The starting design is a nanobody modelled against a bacterial GIY-YIG nuclease family protein. It lies across a strand of the target and the helices on either side, using framework residues as well as its CDR loops. Every structure and outcome here comes from computation, with nothing measured.

Target: MAVKRKTWLVYIVQCEDGTLYTGITNRLEHRLAMHNLGKGARYTQSRRPVTLVYQQNARNKSFAAKKEARIKSLSRQEKLTLIRKTSLNREPG

Starting nanobody, numbered sequentially rather than by an antibody scheme: QVQLQESGGGLVQAGGSLRLSCAASGSISDSYTVTWYRQAPGKQREWVATMFGNGSTTYASSVEGRFTLSRDNAKNTVYLQMNSLKPEDTAVYYCNLFSEDRTYWGQGTQVTVSS

A model of the two together, with the target as the first chain:
Amino acid sequence: MAVKRKTWLVYIVQCEDGTLYTGITNRLEHRLAMHNLGKGARYTQSRRPVTLVYQQNARNKSFAAKKEARIKSLSRQEKLTLIRKTSLNREPG
Amino acid sequence: QVQLQESGGGLVQAGGSLRLSCAASGSISDSYTVTWYRQAPGKQREWVATMFGNGSTTYASSVEGRFTLSRDNAKNTVYLQMNSLKPEDTAVYYCNLFSEDRTYWGQGTQVTVSS
């Protein structure tokens, strides 16, 4: 009955070497599979497996890209704080 | 300092149910993310489902509607309820826990679904 909604989101994965990689997608399952098949991004290809540690919905691709840029500008510690804090209460909206 | 223990695997007939547990012990924050993965022999590890610290969940399309995550915060345990099991769900199931700046892996629990 329900139409599957393809919601844009920003996500962070932790790579095998402990580093964090940020991306956007409207097909999270597919994107994660591509990363772990070595077909996702050059950065993650040699750092597999990757594990999902953060996601945040966005209204559309443009908002997802803005969120991605903000997250990529953060230090590692700021990203870790984001992962910890955003899990508490807020949905994009 | 965190130890993970998966449990609840076993042999079940197609159409049956199992509940997997991923229990964390040791010093752990109250905001953690748990992800289930599975790996069948000869296949690549496959993402199954994630529960984030705020309780929100996301599922692989192959299990959506059949698998449900839940959490018991008092026990630091995340459950994966697996209903309507199919032979293609046969795999070793691993939990991964992300807390603060580290991830931890369990050793896996075997799920075998017979037709």

The binder's Y37, T50, F52, N96 and W105 meet the target strand running from T51 to Q55. CDR3 reaches the target's Q14 and the helix carrying L80 and I83, while framework residues W47 and S61 meet E29 on another helix. Mutations are always in the binder, and each mutant is built from and compared with the incumbent, the best design so far.

We begin with F98I+T103A in CDR3. F98 packs against the target's Q14, V53 and I83, and T103 hydrogen-bonds to Q14. Per the model, binding moves sharply downward. No reliable pose emerges. Losing either the ring or the hydroxyl could be responsible, and this pair cannot separate them.

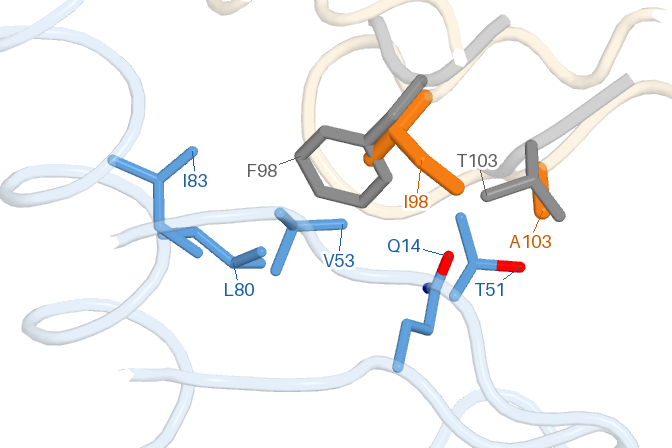
F98I+T103A near target Q14, V53 and I83, with old side chains gray, new ones orange and target residues blue. Throughout, dashed lines are the polar contacts of just the one model drawn; a bond that most other predictions lack is treated as absent in the text.

F52I+F98H replaces two phenylalanines: F98 again, and F52 in CDR2, which lies along target residues L52 to Q55. The incumbent is predicted to remain the better binder by far. The mutant cannot be placed with confidence, perhaps because two broad hydrophobic contacts are disturbed at once.

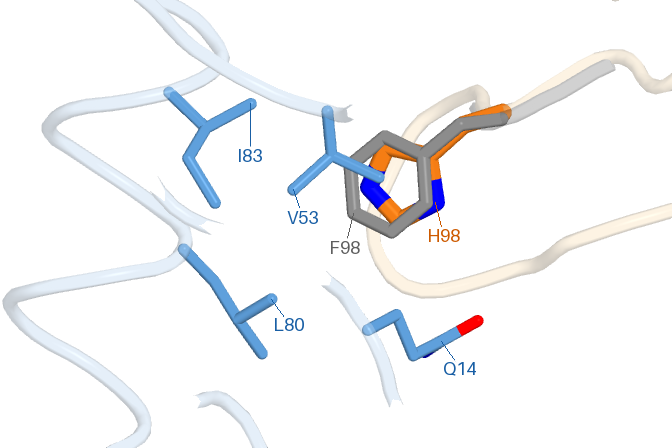
F98H laid onto the earlier design's pose, near target Q14, V53, L80 and I83.

F52I alone changes only the residue on that strand. From what the model says, it likely diminishes binding, and the pose is again uncertain. Isoleucine is hydrophobic, but may lack the reach of a flat ring. The drop is smaller than with the pair, suggesting that histidine at 98 carries its own cost.

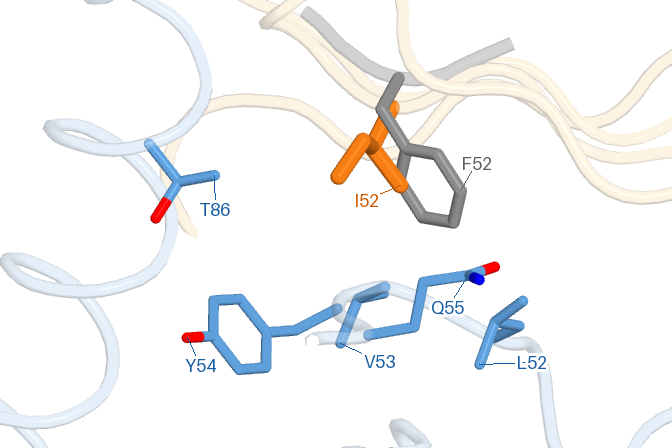
F52I beside target L52, V53, Y54 and Q55.

T33V alters a CDR1 threonine that only grazes the target's L52 and V53. Predicted binding goes up. V33 packs against V53, although the binder's Y37 loses a hydrogen bond to the target's V50 backbone. Swapping a hydroxyl for a methyl keeps the shape and probably suits this nonpolar neighbor. T33V joins the incumbent.

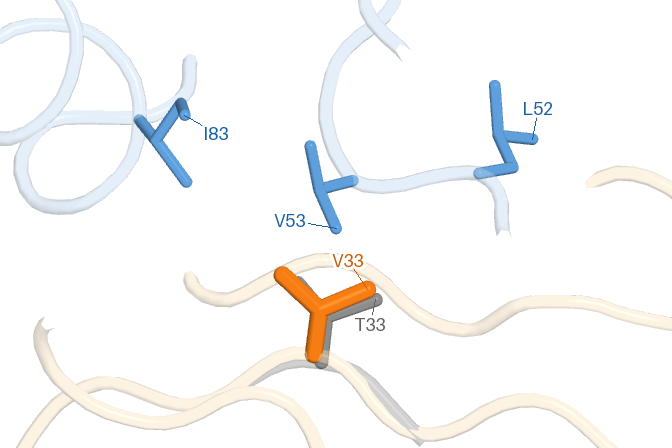
T33V beside target L52, V53 and I83.

Next comes G53A+N54G in CDR2. G53 has no steady contact, while N54 now hydrogen-bonds to the target's T86 backbone and rests against T86 and S87. This mutant is a stronger predicted binder. A53 packs against the target's R84, and G54 merely brushes K85 and T86. The added methyl may help, or glycine may ease the turn, but neither mutation is isolated. Both are carried forward.

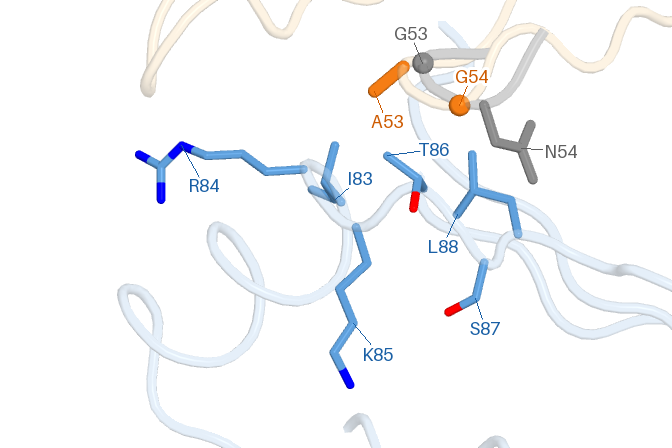
G53A+N54G near target R84, K85, T86 and S87.

V34A shortens a CDR1 residue with no steady target contact. The computed effect is about neutral. Alanine makes no contact either, as fits a side chain outside the interface, although the binder's N96 slips off the target's T51. V34 stays.

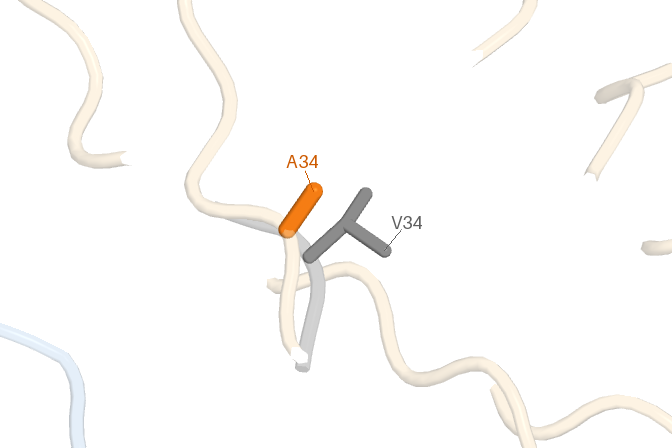
V34A, with no target residue close enough to draw.

N96I changes the CDR3 asparagine that packs against the target's T51. Modelled binding moves neither up nor down to any real degree. I96 hardly reaches T51, and the binder's Y37 and W105 leave it too, with W105 gaining the target's P49. The amide seems dispensable, but isoleucine offers no advantage, so N96 stays.

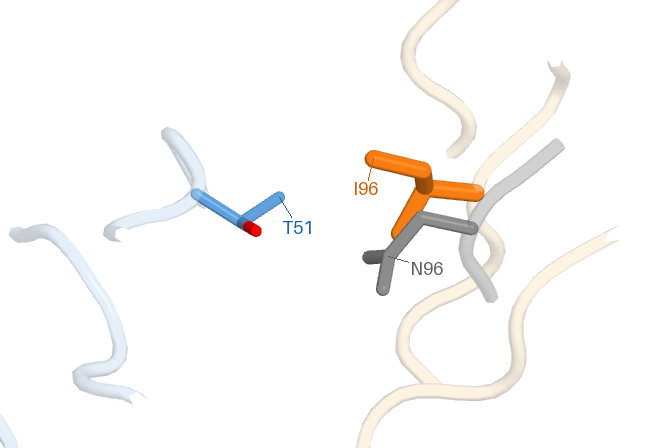
N96I beside target T51.

T103V replaces the threonine that hydrogen-bonds to the target's Q14. The incumbent is expected to remain the better binder. V103 still packs against Q14 but cannot make that bond. Elsewhere, the binder's Y37 and W105 lose T51, and Y37 regains its bond to V50. This is the same swap as at position 33, but here the hydroxyl has a polar partner, which probably makes it worth keeping.

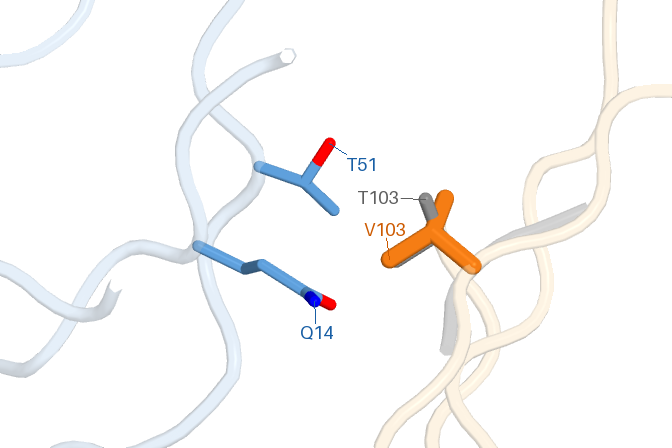
T103V near target Q14 and T51.

F52M puts a flexible chain in place of the ring spanning target L52 to Q55. The model says this likely weakens binding. M52 keeps V53, Y54 and Q55 but loses L52. New contacts elsewhere, including a hydrogen bond from the binder's Y37 to the L52 backbone, do not compensate. The ring's breadth and rigidity appear to matter.

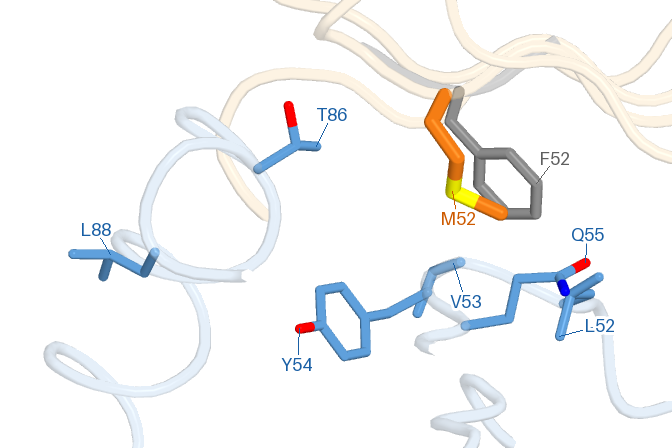
F52M beside target L52, V53, Y54 and Q55.

F98V shrinks the residue that now touches the target's Q14, V53, L80 and I83. Predicted binding is far down against the incumbent. V98 keeps Q14 and V53 and picks up T51, but misses L80 and I83, and several surrounding contacts rearrange. Phenylalanine probably bridges the target's strand and helix, a gap too wide for valine.

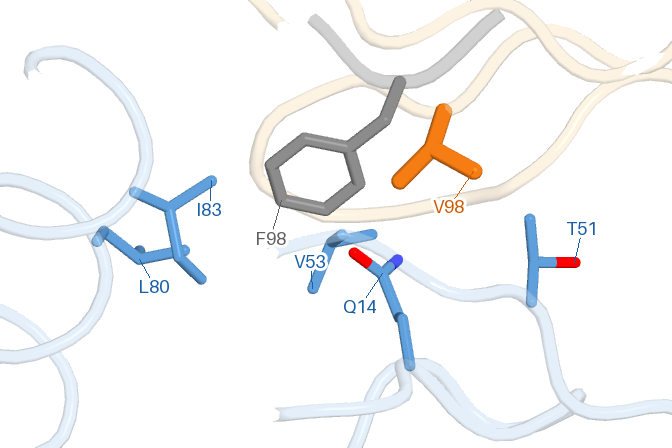
F98V among target Q14, T51, V53, L80 and I83.

F52P+T103L changes both the ring on the target strand and the hydrogen-bond partner of Q14. The mutant is a much weaker predicted binder, with no dependable pose. Proline removes the ring and constrains the backbone, while leucine lacks the hydroxyl. Either could contribute.

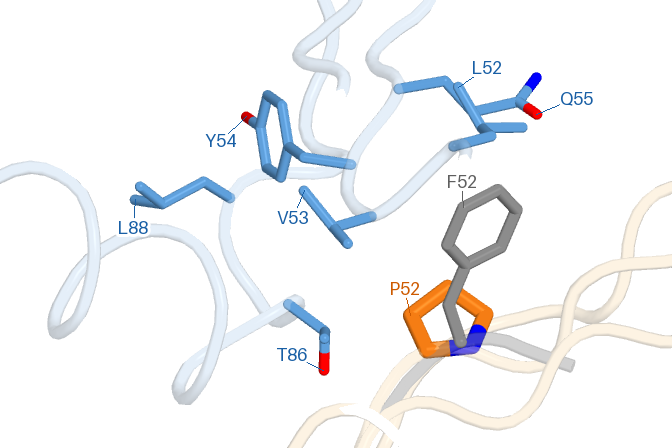
F52P beside target L52, V53, Y54 and Q55.

F52E brings a negative charge to the position covering target L52 to Q55. The prediction is strongly unfavorable, and the model settles on no convincing arrangement. Burying a carboxylate against this largely nonpolar patch would probably cost water contacts while also giving up the ring's packing.

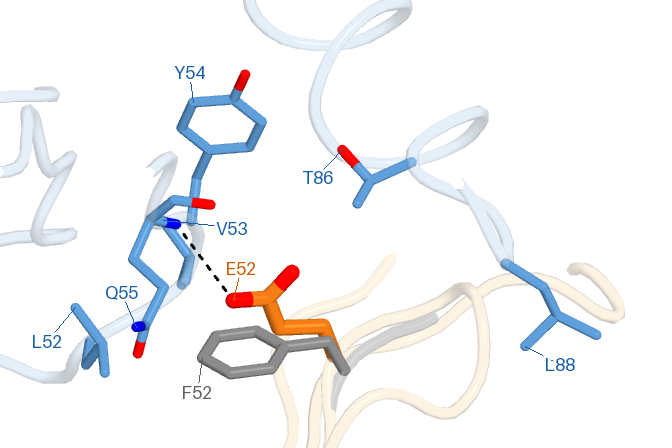
F52E beside target L52, V53, Y54 and Q55.

Y32N replaces a CDR1 tyrosine that has no steady contact with the target. Per the model, binding moves upward. N32 makes no steady contact either. The target's R84 loses its hydrogen bond with the binder's S31 and gains one with the backbone of E100, while the binder's Y37 bonds to the target's L52 backbone. The loop may settle differently, but the contacts give no direct explanation. Y32N joins the incumbent.

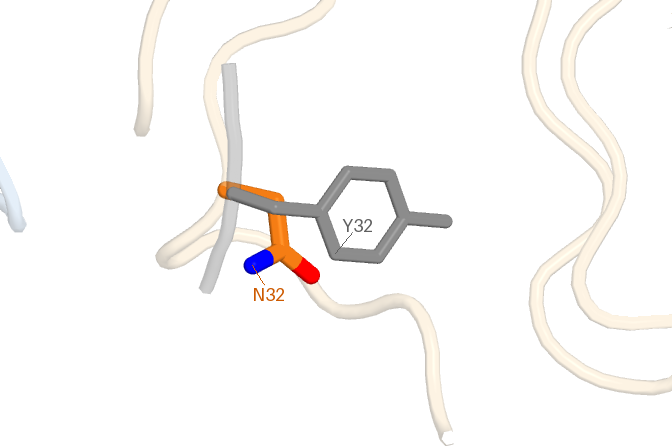
Y32N, with no target residue near enough to show.

V33M+E100Y enlarges two residues: V33, packed against the target's V53, and E100, whose backbone bonds to R84. The incumbent is expected to stay far ahead, and the mutant has no trustworthy pose. Methionine may crowd a site that suits valine, or tyrosine may disturb CDR3. The two effects cannot be told apart.

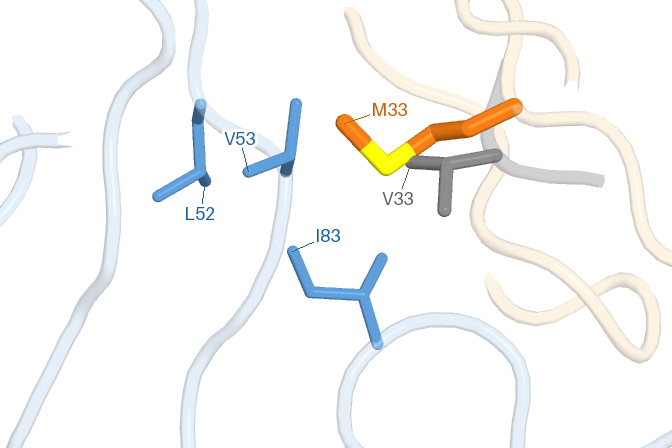
V33M beside target L52, V53 and I83.

T35I enlarges a CDR1 residue in faint contact with the target's L52. The model suggests it reduces binding. I35 packs against the target's T51, but the binder's N96 and W105 lose that residue, and Y37 loses its bond to the L52 backbone. The extra bulk seems to displace useful neighbors.

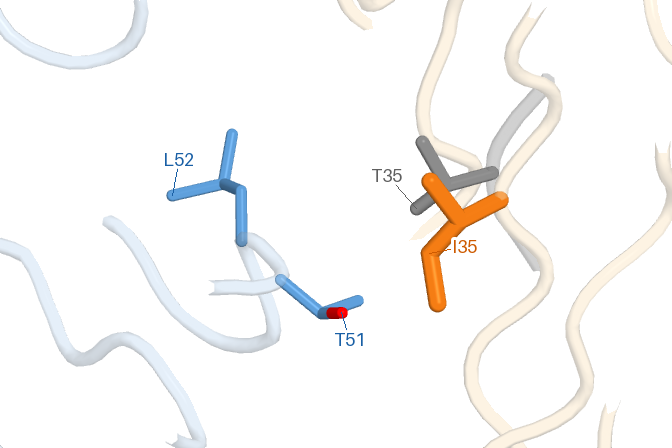
T35I beside target T51 and L52.

N96L revisits the asparagine resting on the target's T51. Predicted binding is essentially flat. Leucine keeps that contact, but the binder's W105 loses it, and hydrogen bonds from Y37 to the target's L52 and from D101 to its R76 disappear. As with isoleucine, added hydrophobicity brings no evident gain, and N96 stays.

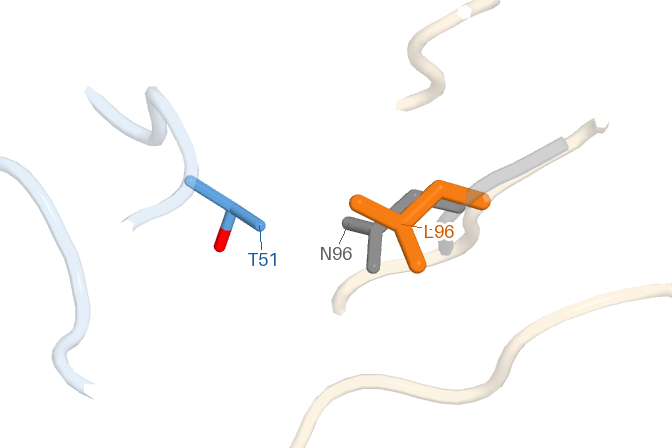
N96L beside target T51.

The best design overall carries Y32N+T33V+G53A+N54G. It is predicted to bind far better than the start, though its modelled interface is only moderately confident.

Final sequence: QVQLQESGGGLVQAGGSLRLSCAASGSISDSNVVTWYRQAPGKQREWVATMFAGGSTTYASSVEGRFTLSRDNAKNTVYLQMNSLKPEDTAVYYCNLFSEDRTYWGQGTQVTVSS

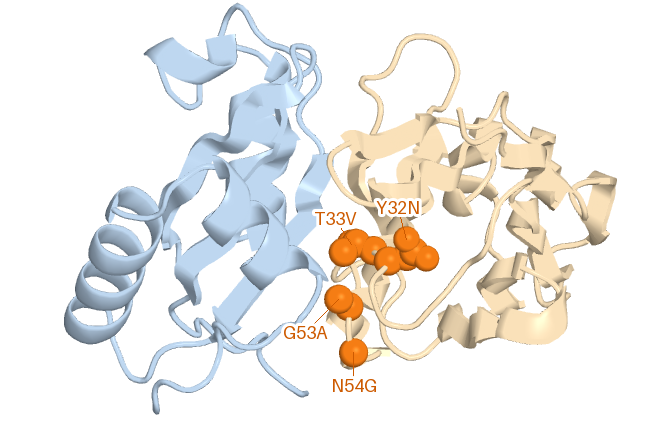
The final complex, with the target pale blue, the binder pale orange and side chains that differ from the start as orange spheres.

For this target, the predictions favor two aromatic anchors on the binder: F52 along the target's L52 to Q55, and F98 between its V53 and the helix bearing L80 and I83. They also favor a compact hydrophobic residue at binder position 33 against V53, a hydroxyl at 103 for Q14, alanine and glycine together at 53 and 54 near R84, and asparagine over tyrosine at 32. Position 96 tolerates asparagine, isoleucine or leucine, and 34 tolerates alanine. The framework supplies further contacts that no mutant tests directly, including W47 on the target's E29, L32 and L52, S61 bonded to E29, and a salt bridge from E64 to the target's K4.

The predictions argue against aliphatic or acidic replacements at 52, shrinking 98, removing the hydroxyl at 103, and adding bulk at 35. Extra hydrophobicity appears useful only where it fits a nonpolar surface without costing a hydrogen bond partner such as Q14 or crowding the neighbors.